The target is a cold shock CspA family protein from Nocardia puris.

Target sequence: MQAEHTLTPDTEERCGVVVWFNAETGWGIVEDGDLRAIVRRDGLDLTRLRRGTTLQTGQRIAFRVRLRGSDFEAHAVADPDRRQSE

Starting design, a 91-residue minibinder: SPELAREAAELKRLFDRLERLVQEAIRNANAERKEEYRRRITEAYERFVKLARKLLPKLRRRGKDTSFVEERWRGATAMYEFIMKKLEELQ

Predicted starting complex, target first:
């Protein structure tokens, strides 16, 4: 169980990869080490993503995590080189 | 090839069915239902894999692009592993 220590909500941006994303249904799975999170289209930060409203398997991303029910959900998803404070 | 087109369409239908079951389980699974979801999702995944294993060498032998099979197979496996871990953790 890795949730308690690494999941301070919205206080830390992480880097990870897209495991899979279905552009037709607008959801997928992202990961950072042992953390896996659901990603939905509305969690994409379109001002910080070069390639529009979809994600590709293996794509490197920056993202934040929040807990929704019993699932980790990714949000503020961006290209890693487009960090917010720049 | 009409046969390959029919098999590609079936692969997509099996993928879509698996995806719907996984999404349903994300919303609705609990300790009481977890064995039913485990059985249904495993059956859907195995049917998908069985067709993917059949279709992939046919495409390779004909020099056709295989990426749609490989990408869907990766996605199906990712969904399967995610949901099976979630179901295992239910009390």
């Amino acid at each position: 169980m890795q949730a308690e220590h690494t999941l301070t909500p919205d206080t830390e941006e992480r880097c990870g990869v897209v495991v899979w994303f279905n552009a037709e249904t607008g959801w997928g799975i992202v990961e950072d080490g042992d953390l896996r999170a659901i990603v939905r289209r509305d969690g994409l930060d379109l001002t910080r993503l070069r390639r529009g409203t979809t994600l590709q398997t293996g794509q490197r991303i920056a993202f934040r995590v929040r807990l929704r029910g019993s699932d980790f959900e990714a949000h503020a998803v961006a290209d890693p080189d487009r960090r917010q404070s720049e | 090839s009409p046969e390959l087109a029919r098999e590609a369409a079936e692969l997509k239908r099996l993928f879509d069915r698996l995806e719907r079951l996984v999404q349903e389980a994300i919303r609705n699974a609990n300790a009481e239902r977890k064995e039913e979801y485990r059985r249904r999702i495993t059956e859907a995944y195995e049917r998908f894999v069985k067709l993917a294993r059949k279709l992939l060498p046919k495409l390779r032998r004909r020099g056709k692009d295989t990426s749609f099979v490989e990408e869907r197979w990766r996605g199906a496996t990712a969904m399967y592993e995610f949901i099976m871990k979630k179901l295992e953790e239910l009390q």

All structures and binding outcomes here are computed predictions, not measurements.

The binder lays helices 1 and 3 against the target's strands and nearby loops. On helix 1, Phe15 rests on target Trp20, while Val22, Gln23 and Ile26 gather around target Trp27. Binder Glu19 hydrogen-bonds to target Asn22, Thr25 and Trp27, and binder Lys12 forms a salt bridge with target Glu24.

On helix 3, Arg74 lies against target Thr57, Met79 spans both tryptophans, and Phe82 sits on target Ile29, Arg36 and Ile38. Binder Lys86 adds a hydrogen bond to target Ser70 and a salt bridge to target Asp71. Each new design is made from, and compared with, the best so far, called the working design.

## Design 1

S67A+R74I edits helix 3, where Ser67 has no steady target contact and Arg74 leans on target Thr57. The pair is predicted to bind more tightly, and both edits enter the working design. Ala67 stays off the interface, and Ile74 only grazes target Val19 and Thr57. Alanine may favor the helix, or isoleucine may suit those neighbors' methyl groups, but neither edit is isolated.

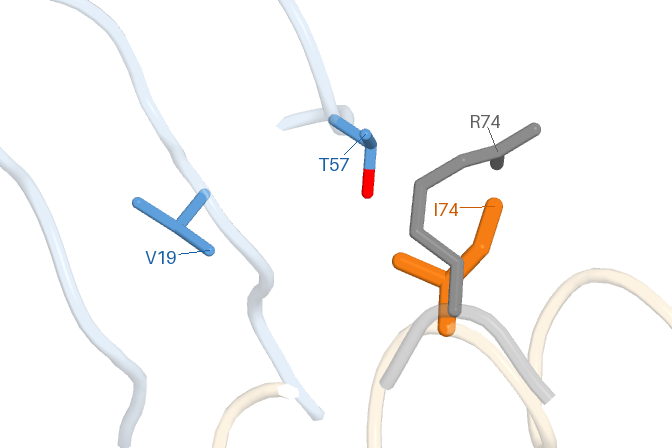
R74I beside target Val19 and Thr57, with the old side chain gray, the new one orange and target residues blue. Only one of the repeated predictions is pictured each time, with dashes for its possible hydrogen bonds; a bond that most other predictions lack is treated as absent in the text.

## Design 2

Q23V+F68Y replaces Gln23, which lies against target Trp27, and Phe68, which has no steady partner on the target. The modelled interaction gets much weaker. Val23 still meets Trp27 and Tyr68 stays clear, but binder Phe82 loses its contact with target Arg36. Valine branches close to the backbone and may fit this helical position less well than glutamine.

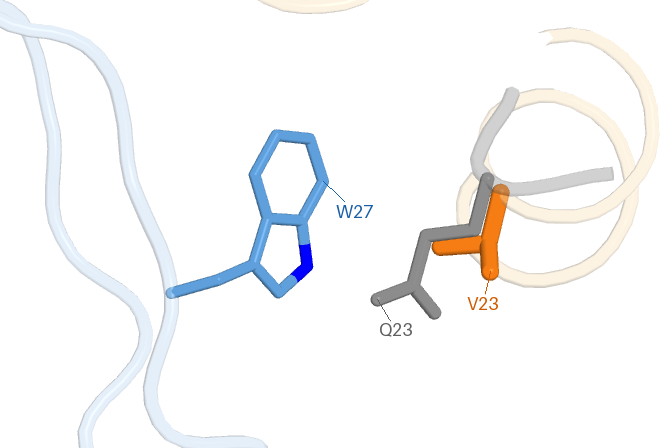
Q23V next to target Trp27.

## Design 3

K12T+I26T puts threonine in place of Lys12, the partner of target Glu24, and Ile26, which contacts target Trp27 and Ile38. This design is predicted to bind far worse and cannot be placed reliably on the target. Losing the salt bridge, shrinking a hydrophobic side chain, or both could be responsible.

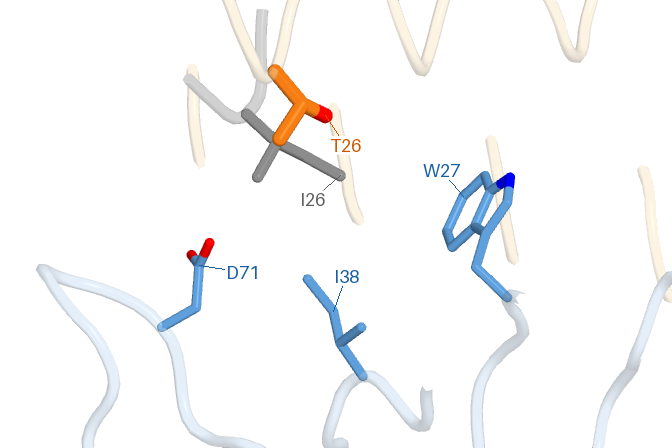
I26T with target Trp27, Ile38 and Asp71.

## Design 4

A5R+Q23V+R33K changes Gln23, on target Trp27, along with Ala5 and Arg33, both outside the interface. It underperforms in silico by a wide margin. Val23 keeps the tryptophan contact, and Arg5 and Lys33 gain none. The contacts do not explain the drop, though suspicion falls on Q23V, shared with design 2.

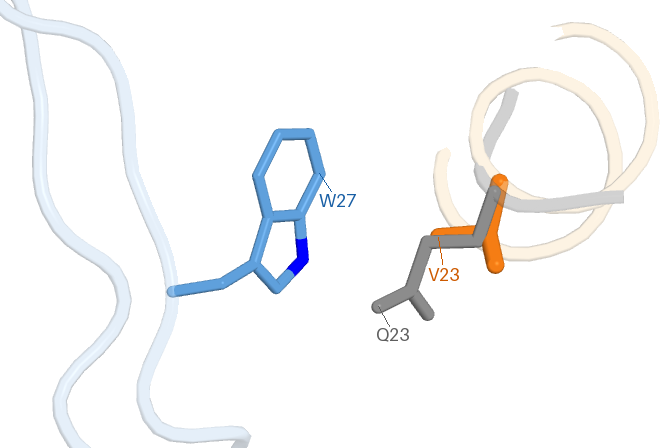
Q23V and target Trp27.

## Design 5

In A5R+E71N, the original Ala5 is clear of the target and Glu71 just brushes target Trp20. The combination is predicted to be about neutral and is not carried forward. Arg5 makes no steady contact, and Asn71 keeps the same light touch. Both positions appear to tolerate these edits, making A5R an unlikely cause of the loss in design 4.

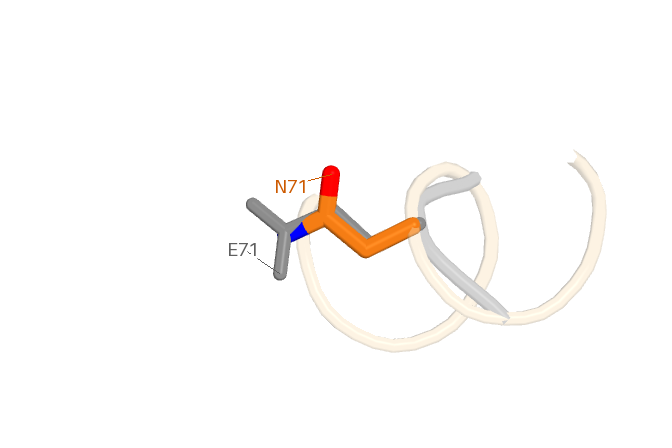
E71N, with no target residue close enough to draw.

## Design 6

F15Y+V22N+G75A alters three neighbors of the target's tryptophans. In the working design, Phe15 rests on target Trp20, Gly75 skims that ring, and Val22 lightly touches target Trp27. Predicted binding is much weaker, with no dependable bound arrangement. Added polar groups may suit the aromatic surface poorly, or a methyl at position 75 may crowd it.

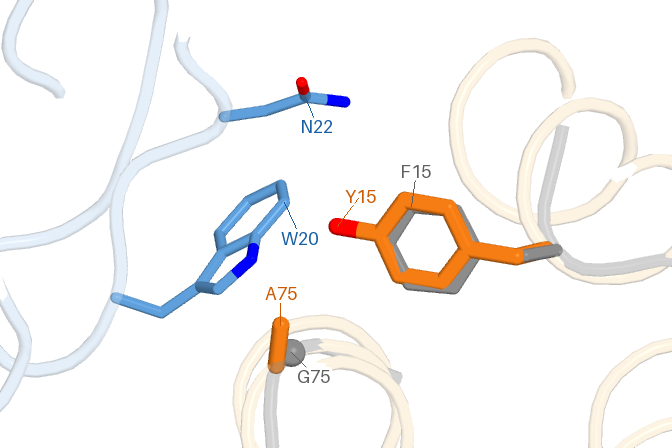
F15Y and G75A laid onto the earlier design's pose, with target Trp20 and Asn22.

## Design 7

I74R+G75L+M79I acts on helix 3. Ile74 grazes target Val19 and Thr57, Gly75 is beside target Trp20, and Met79 bridges target Trp20 and Trp27. The set is predicted to be strongly deleterious, and the binder's placement becomes uncertain. The starting design accommodates Arg74, so likelier causes are leucine's bulk at 75 or the loss of methionine's flexible reach.

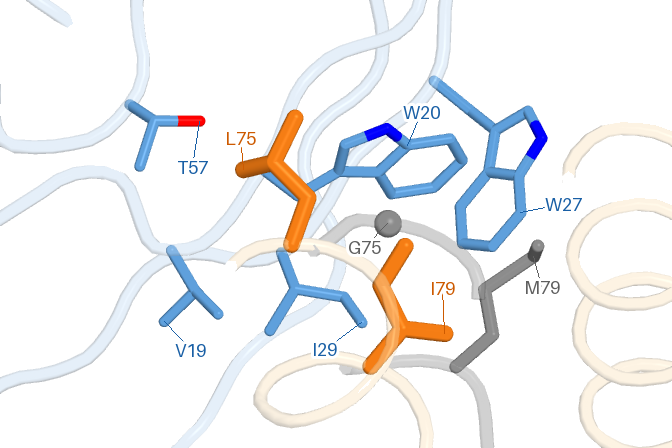
M79I and G75L among target Val19, Trp20, Trp27, Ile29 and Thr57.

## Design 8

K12Q+E19D removes the charge that pairs with target Glu24 and shortens Glu19, which hydrogen-bonds to target Asn22, Thr25 and Trp27. The design is predicted to bind more weakly. Gln12 hardly reaches Glu24, and Asp19 keeps its bonds to Asn22 and Trp27 but loses Thr25. Binder Val22 settles against Trp27, apparently too little to offset the lost polar contacts.

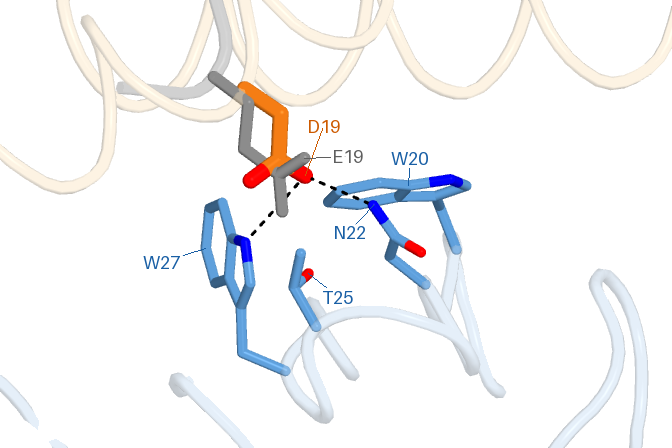
E19D with target Trp20, Asn22, Thr25 and Trp27.

## Design 9

A9G+Q23V edits Ala9, away from the interface, and Gln23, against target Trp27. The modelled interaction weakens sharply. Gly9 makes no steady contact and Val23 stays on Trp27, but binder Ile26 loses that ring. Both new residues favor helices less than those they replace, which may unsettle helix 1.

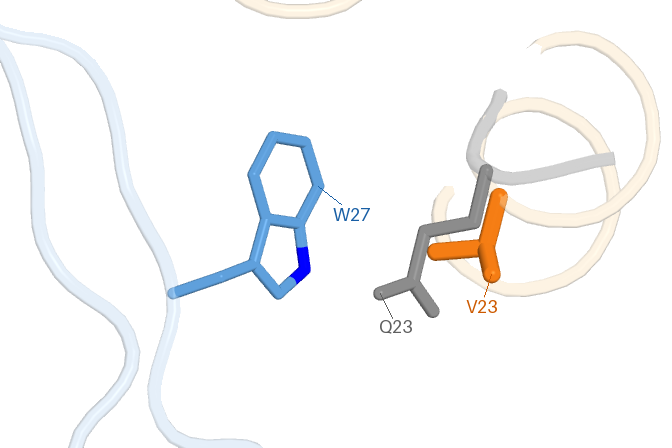
Q23V alongside target Trp27.

## Design 10

Y37F+R40E changes Tyr37 and Arg40 on helix 2, neither in steady contact with the target. Predicted binding is essentially unchanged, and the working design stays as it is. Phe37 and Glu40 are also off the interface, which probably explains why even a charge reversal matters so little.

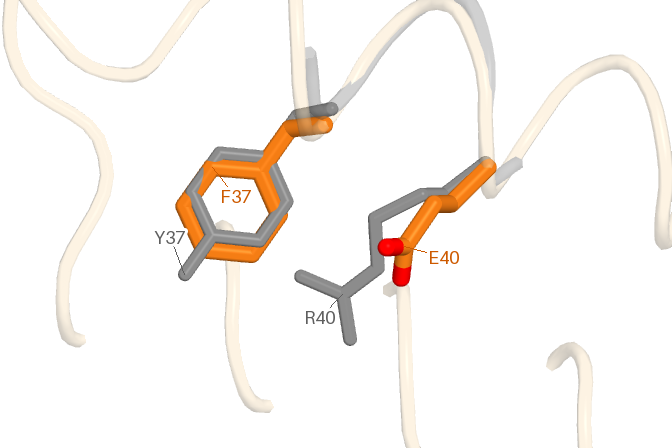
Y37F and R40E, with no target residue near enough to show.

## Design 11

L11A+I74E trims Leu11, which has no steady target contact, and puts an acid in place of Ile74, at the edge of target Val19 and Thr57. This pair is predicted to bind worse. Neither new residue holds a target contact. Glutamate may be a poor match for that partly nonpolar patch, although losing Leu11 could also loosen the binder's own packing.

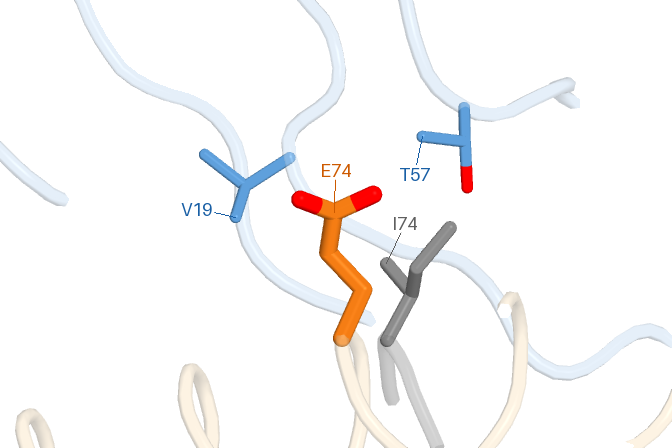
I74E near target Val19 and Thr57.

## Design 12

E19L+F82D replaces Glu19, hydrogen-bonded to target Asn22, Thr25 and Trp27, and Phe82, seated on target Ile29, Arg36 and Ile38. The design underperforms heavily in silico and yields no trustworthy complex. Either edit could account for this: leucine's side chain cannot hydrogen-bond, and aspartate brings a charge to two isoleucines.

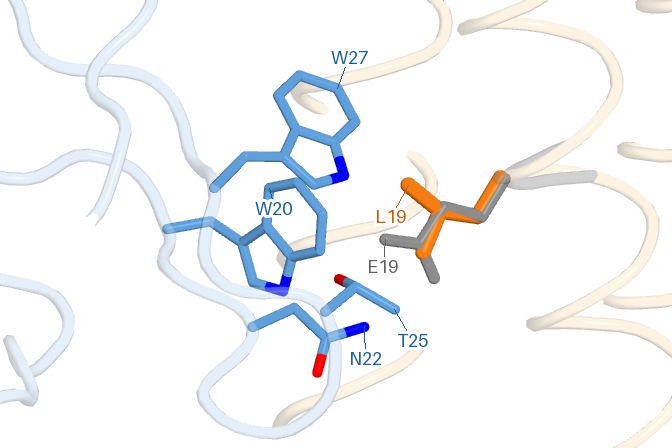
E19L laid onto the earlier design's pose, with target Trp20, Asn22, Thr25 and Trp27.

## Design 13

G75E+F82Y gives a side chain to Gly75, which skims target Trp20, and a hydroxyl to Phe82, on target Ile29, Arg36 and Ile38. Binding is predicted to be far weaker, and the bound geometry is unresolved. Glutamate may not fit beside the tryptophan, or the hydroxyl may be buried without a partner.

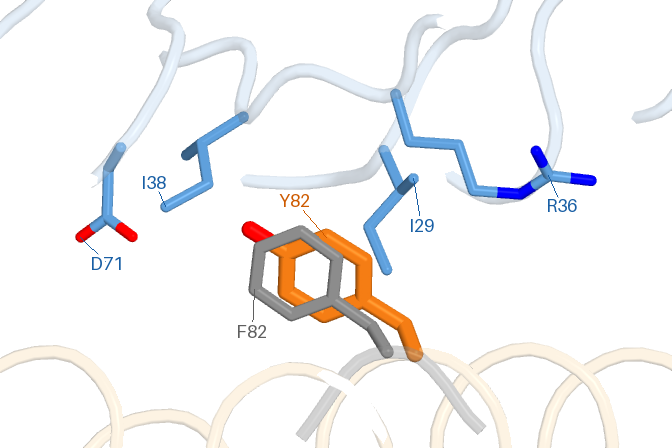
F82Y with target Ile29, Arg36, Ile38 and Asp71.

## Design 14

Q23T+T77I changes Gln23, on target Trp27, and Thr77, which lacks a steady target contact. The edits are predicted to be highly deleterious together, leaving no reliable contacts to inspect. Threonine is beta-branched like valine, so the result fits a dislike of that shape at position 23, though T77I may contribute.

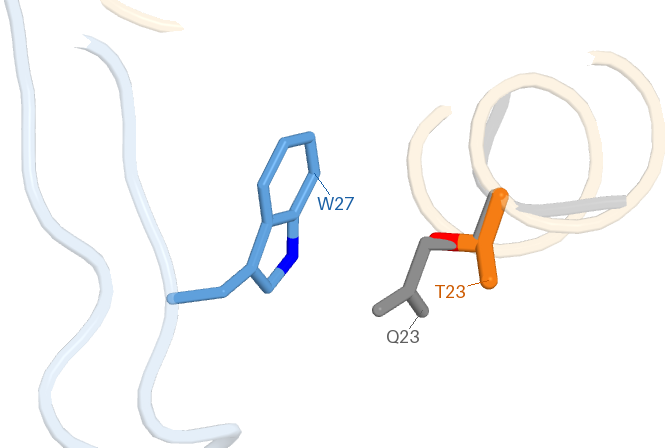
Q23T laid onto the earlier design's pose, beside target Trp27.

## Design 15

E71R+F82M reverses the charge of Glu71, which brushes target Trp20, and removes the Phe82 ring from target Ile29, Arg36 and Ile38. The modelled interaction gets far weaker, with no clear placement. Aspartate, tyrosine and methionine at 82 all accompany large losses, suggesting a need for a plain aromatic ring, but each comes with a second edit.

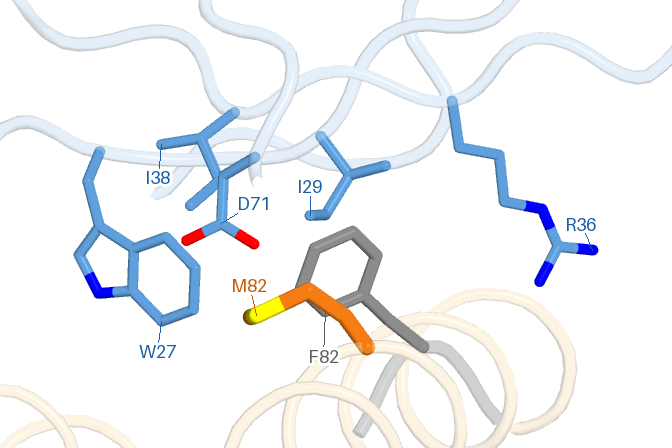
F82M amid target Trp27, Ile29, Arg36, Ile38 and Asp71.

## Design 16

Q23V+V49I+W73Y edits Gln23, against target Trp27, plus Val49 and Trp73, both off the interface. It is predicted to bind much worse. Of the new residues only Val23 meets the target, again at Trp27, and binder Phe82 loses target Arg36. Q23V is never tested alone, but its recurrence with different companions makes it the likely common cause.

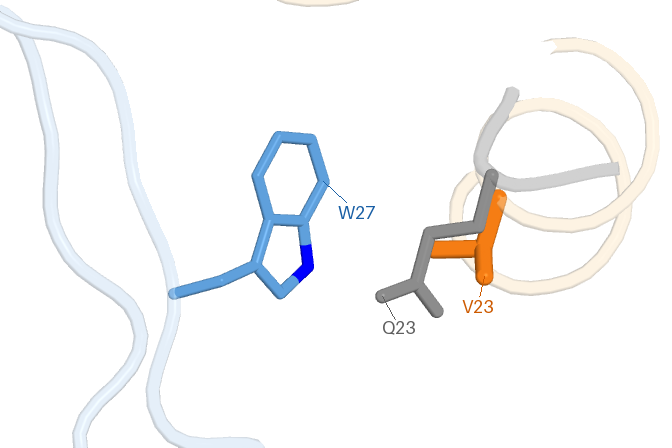
Q23V shown with target Trp27.

## Design 17

V22F+E71N+E89R changes Val22, which lightly touches target Trp27, Glu71, which brushes target Trp20, and Glu89, which has no steady contact. It outperforms the working design in silico, and all three edits are carried forward.

Phe22 lies against both Trp27 and Ile38 of the target, while Asn71 remains marginal and Arg89 stays clear. Binder Phe82 gains target Ala37 and Asp71, and binder Gln23 and Ile26 give up their packing against Trp27. The larger ring at 22 plausibly fills hydrophobic space that valine leaves open. E71N appears neutral in design 5, but a role for it or E89R here cannot be excluded.

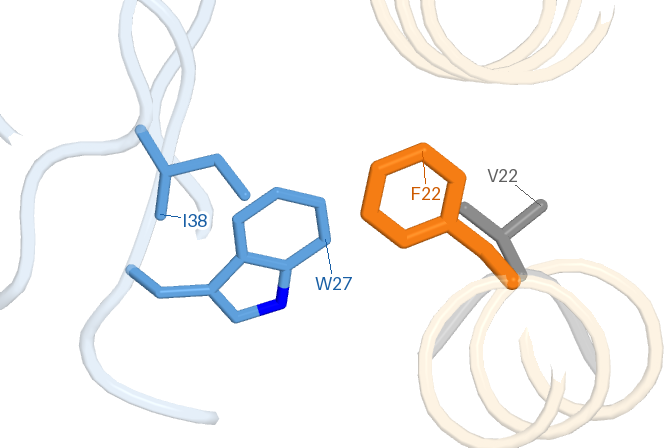
V22F with target Trp27 and Ile38.

## Design 18

K12Y+N71Y+A78M replaces Lys12, paired with target Glu24, Asn71, at the edge of target Trp20, and Ala78, which grazes target Val19, Ile29 and Arg36. Against the new working design it is predicted to bind far more weakly, and no dependable pose emerges. The lost salt bridge may matter, as may added bulk at 71 or 78.

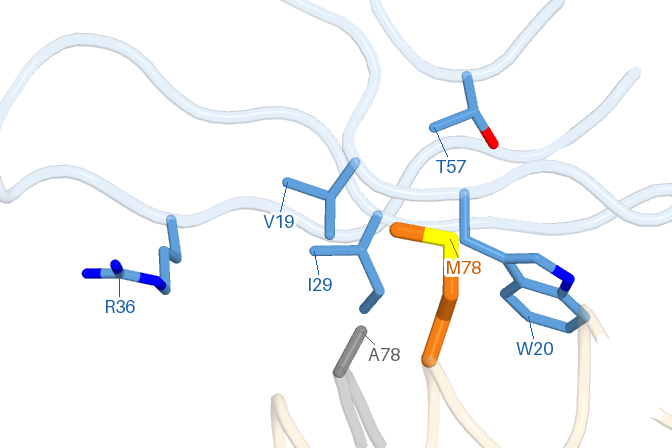
A78M among target Val19, Trp20, Ile29, Arg36 and Thr57.

## Design 19

F22L+G75A+A78G edits Phe22, on target Trp27 and Ile38, Gly75, beside target Trp20, and Ala78, near target Val19, Ile29 and Arg36. The design greatly underperforms in silico, and its position on the target is uncertain. Leucine may cover less surface, and glycine may loosen helix 3. Every design that replaces Gly75 fares much worse, so crowding there is also plausible.

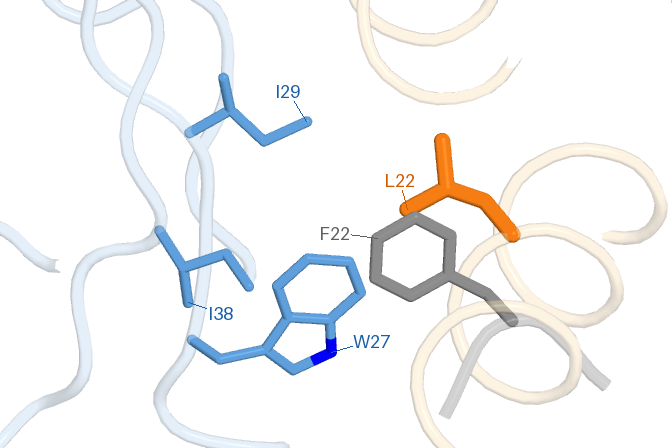
F22L beside target Trp27, Ile29 and Ile38.

## The final design

Design 17 is the best overall and is predicted to bind far better than the start. It carries V22F+S67A+E71N+R74I+E89R, and its interface is modelled with confidence.

Final sequence: SPELAREAAELKRLFDRLERLFQEAIRNANAERKEEYRRRITEAYERFVKLARKLLPKLRRRGKDTAFVENRWIGATAMYEFIMKKLERLQ

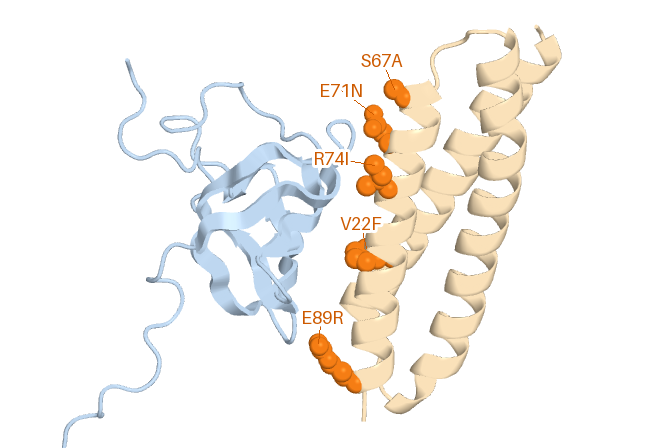
The whole final complex, with the target pale blue, the binder pale orange and side chains that differ from the start as orange spheres.

## What this target wants

The predictions favor hydrophobic cover for the target's Trp20, Trp27, Ile29 and Ile38. On the binder, Phe15 covers the first tryptophan, Phe22 meets the second along with target Ile38, Met79 spans both rings, and Phe82 sits over the isoleucines and target Arg36. A nonpolar residue at binder position 74 appears to suit the edge near target Thr57 better than an acid does.

Around this core, they favor long polar side chains. Binder Glu19 reaches target Asn22, Thr25 and Trp27, while binder Lys12, Glu81 and Lys86 form salt bridges with target Glu24, Arg36 and Asp71, respectively. The last two bridges are untested by edits, as is a possible repulsion between binder Asp16 and target Glu24.

The predictions disfavor beta-branched replacements for binder Gln23, any of the side chains tried at Gly75, and the substitutions tried at Lys12, Glu19 and Phe82. Edits to binder Phe15, Ile26, Ala78 and Met79 also accompany large losses, on thinner evidence. Because every design combines edits, these preferences are inferences, firmest where the same pattern recurs with different companions.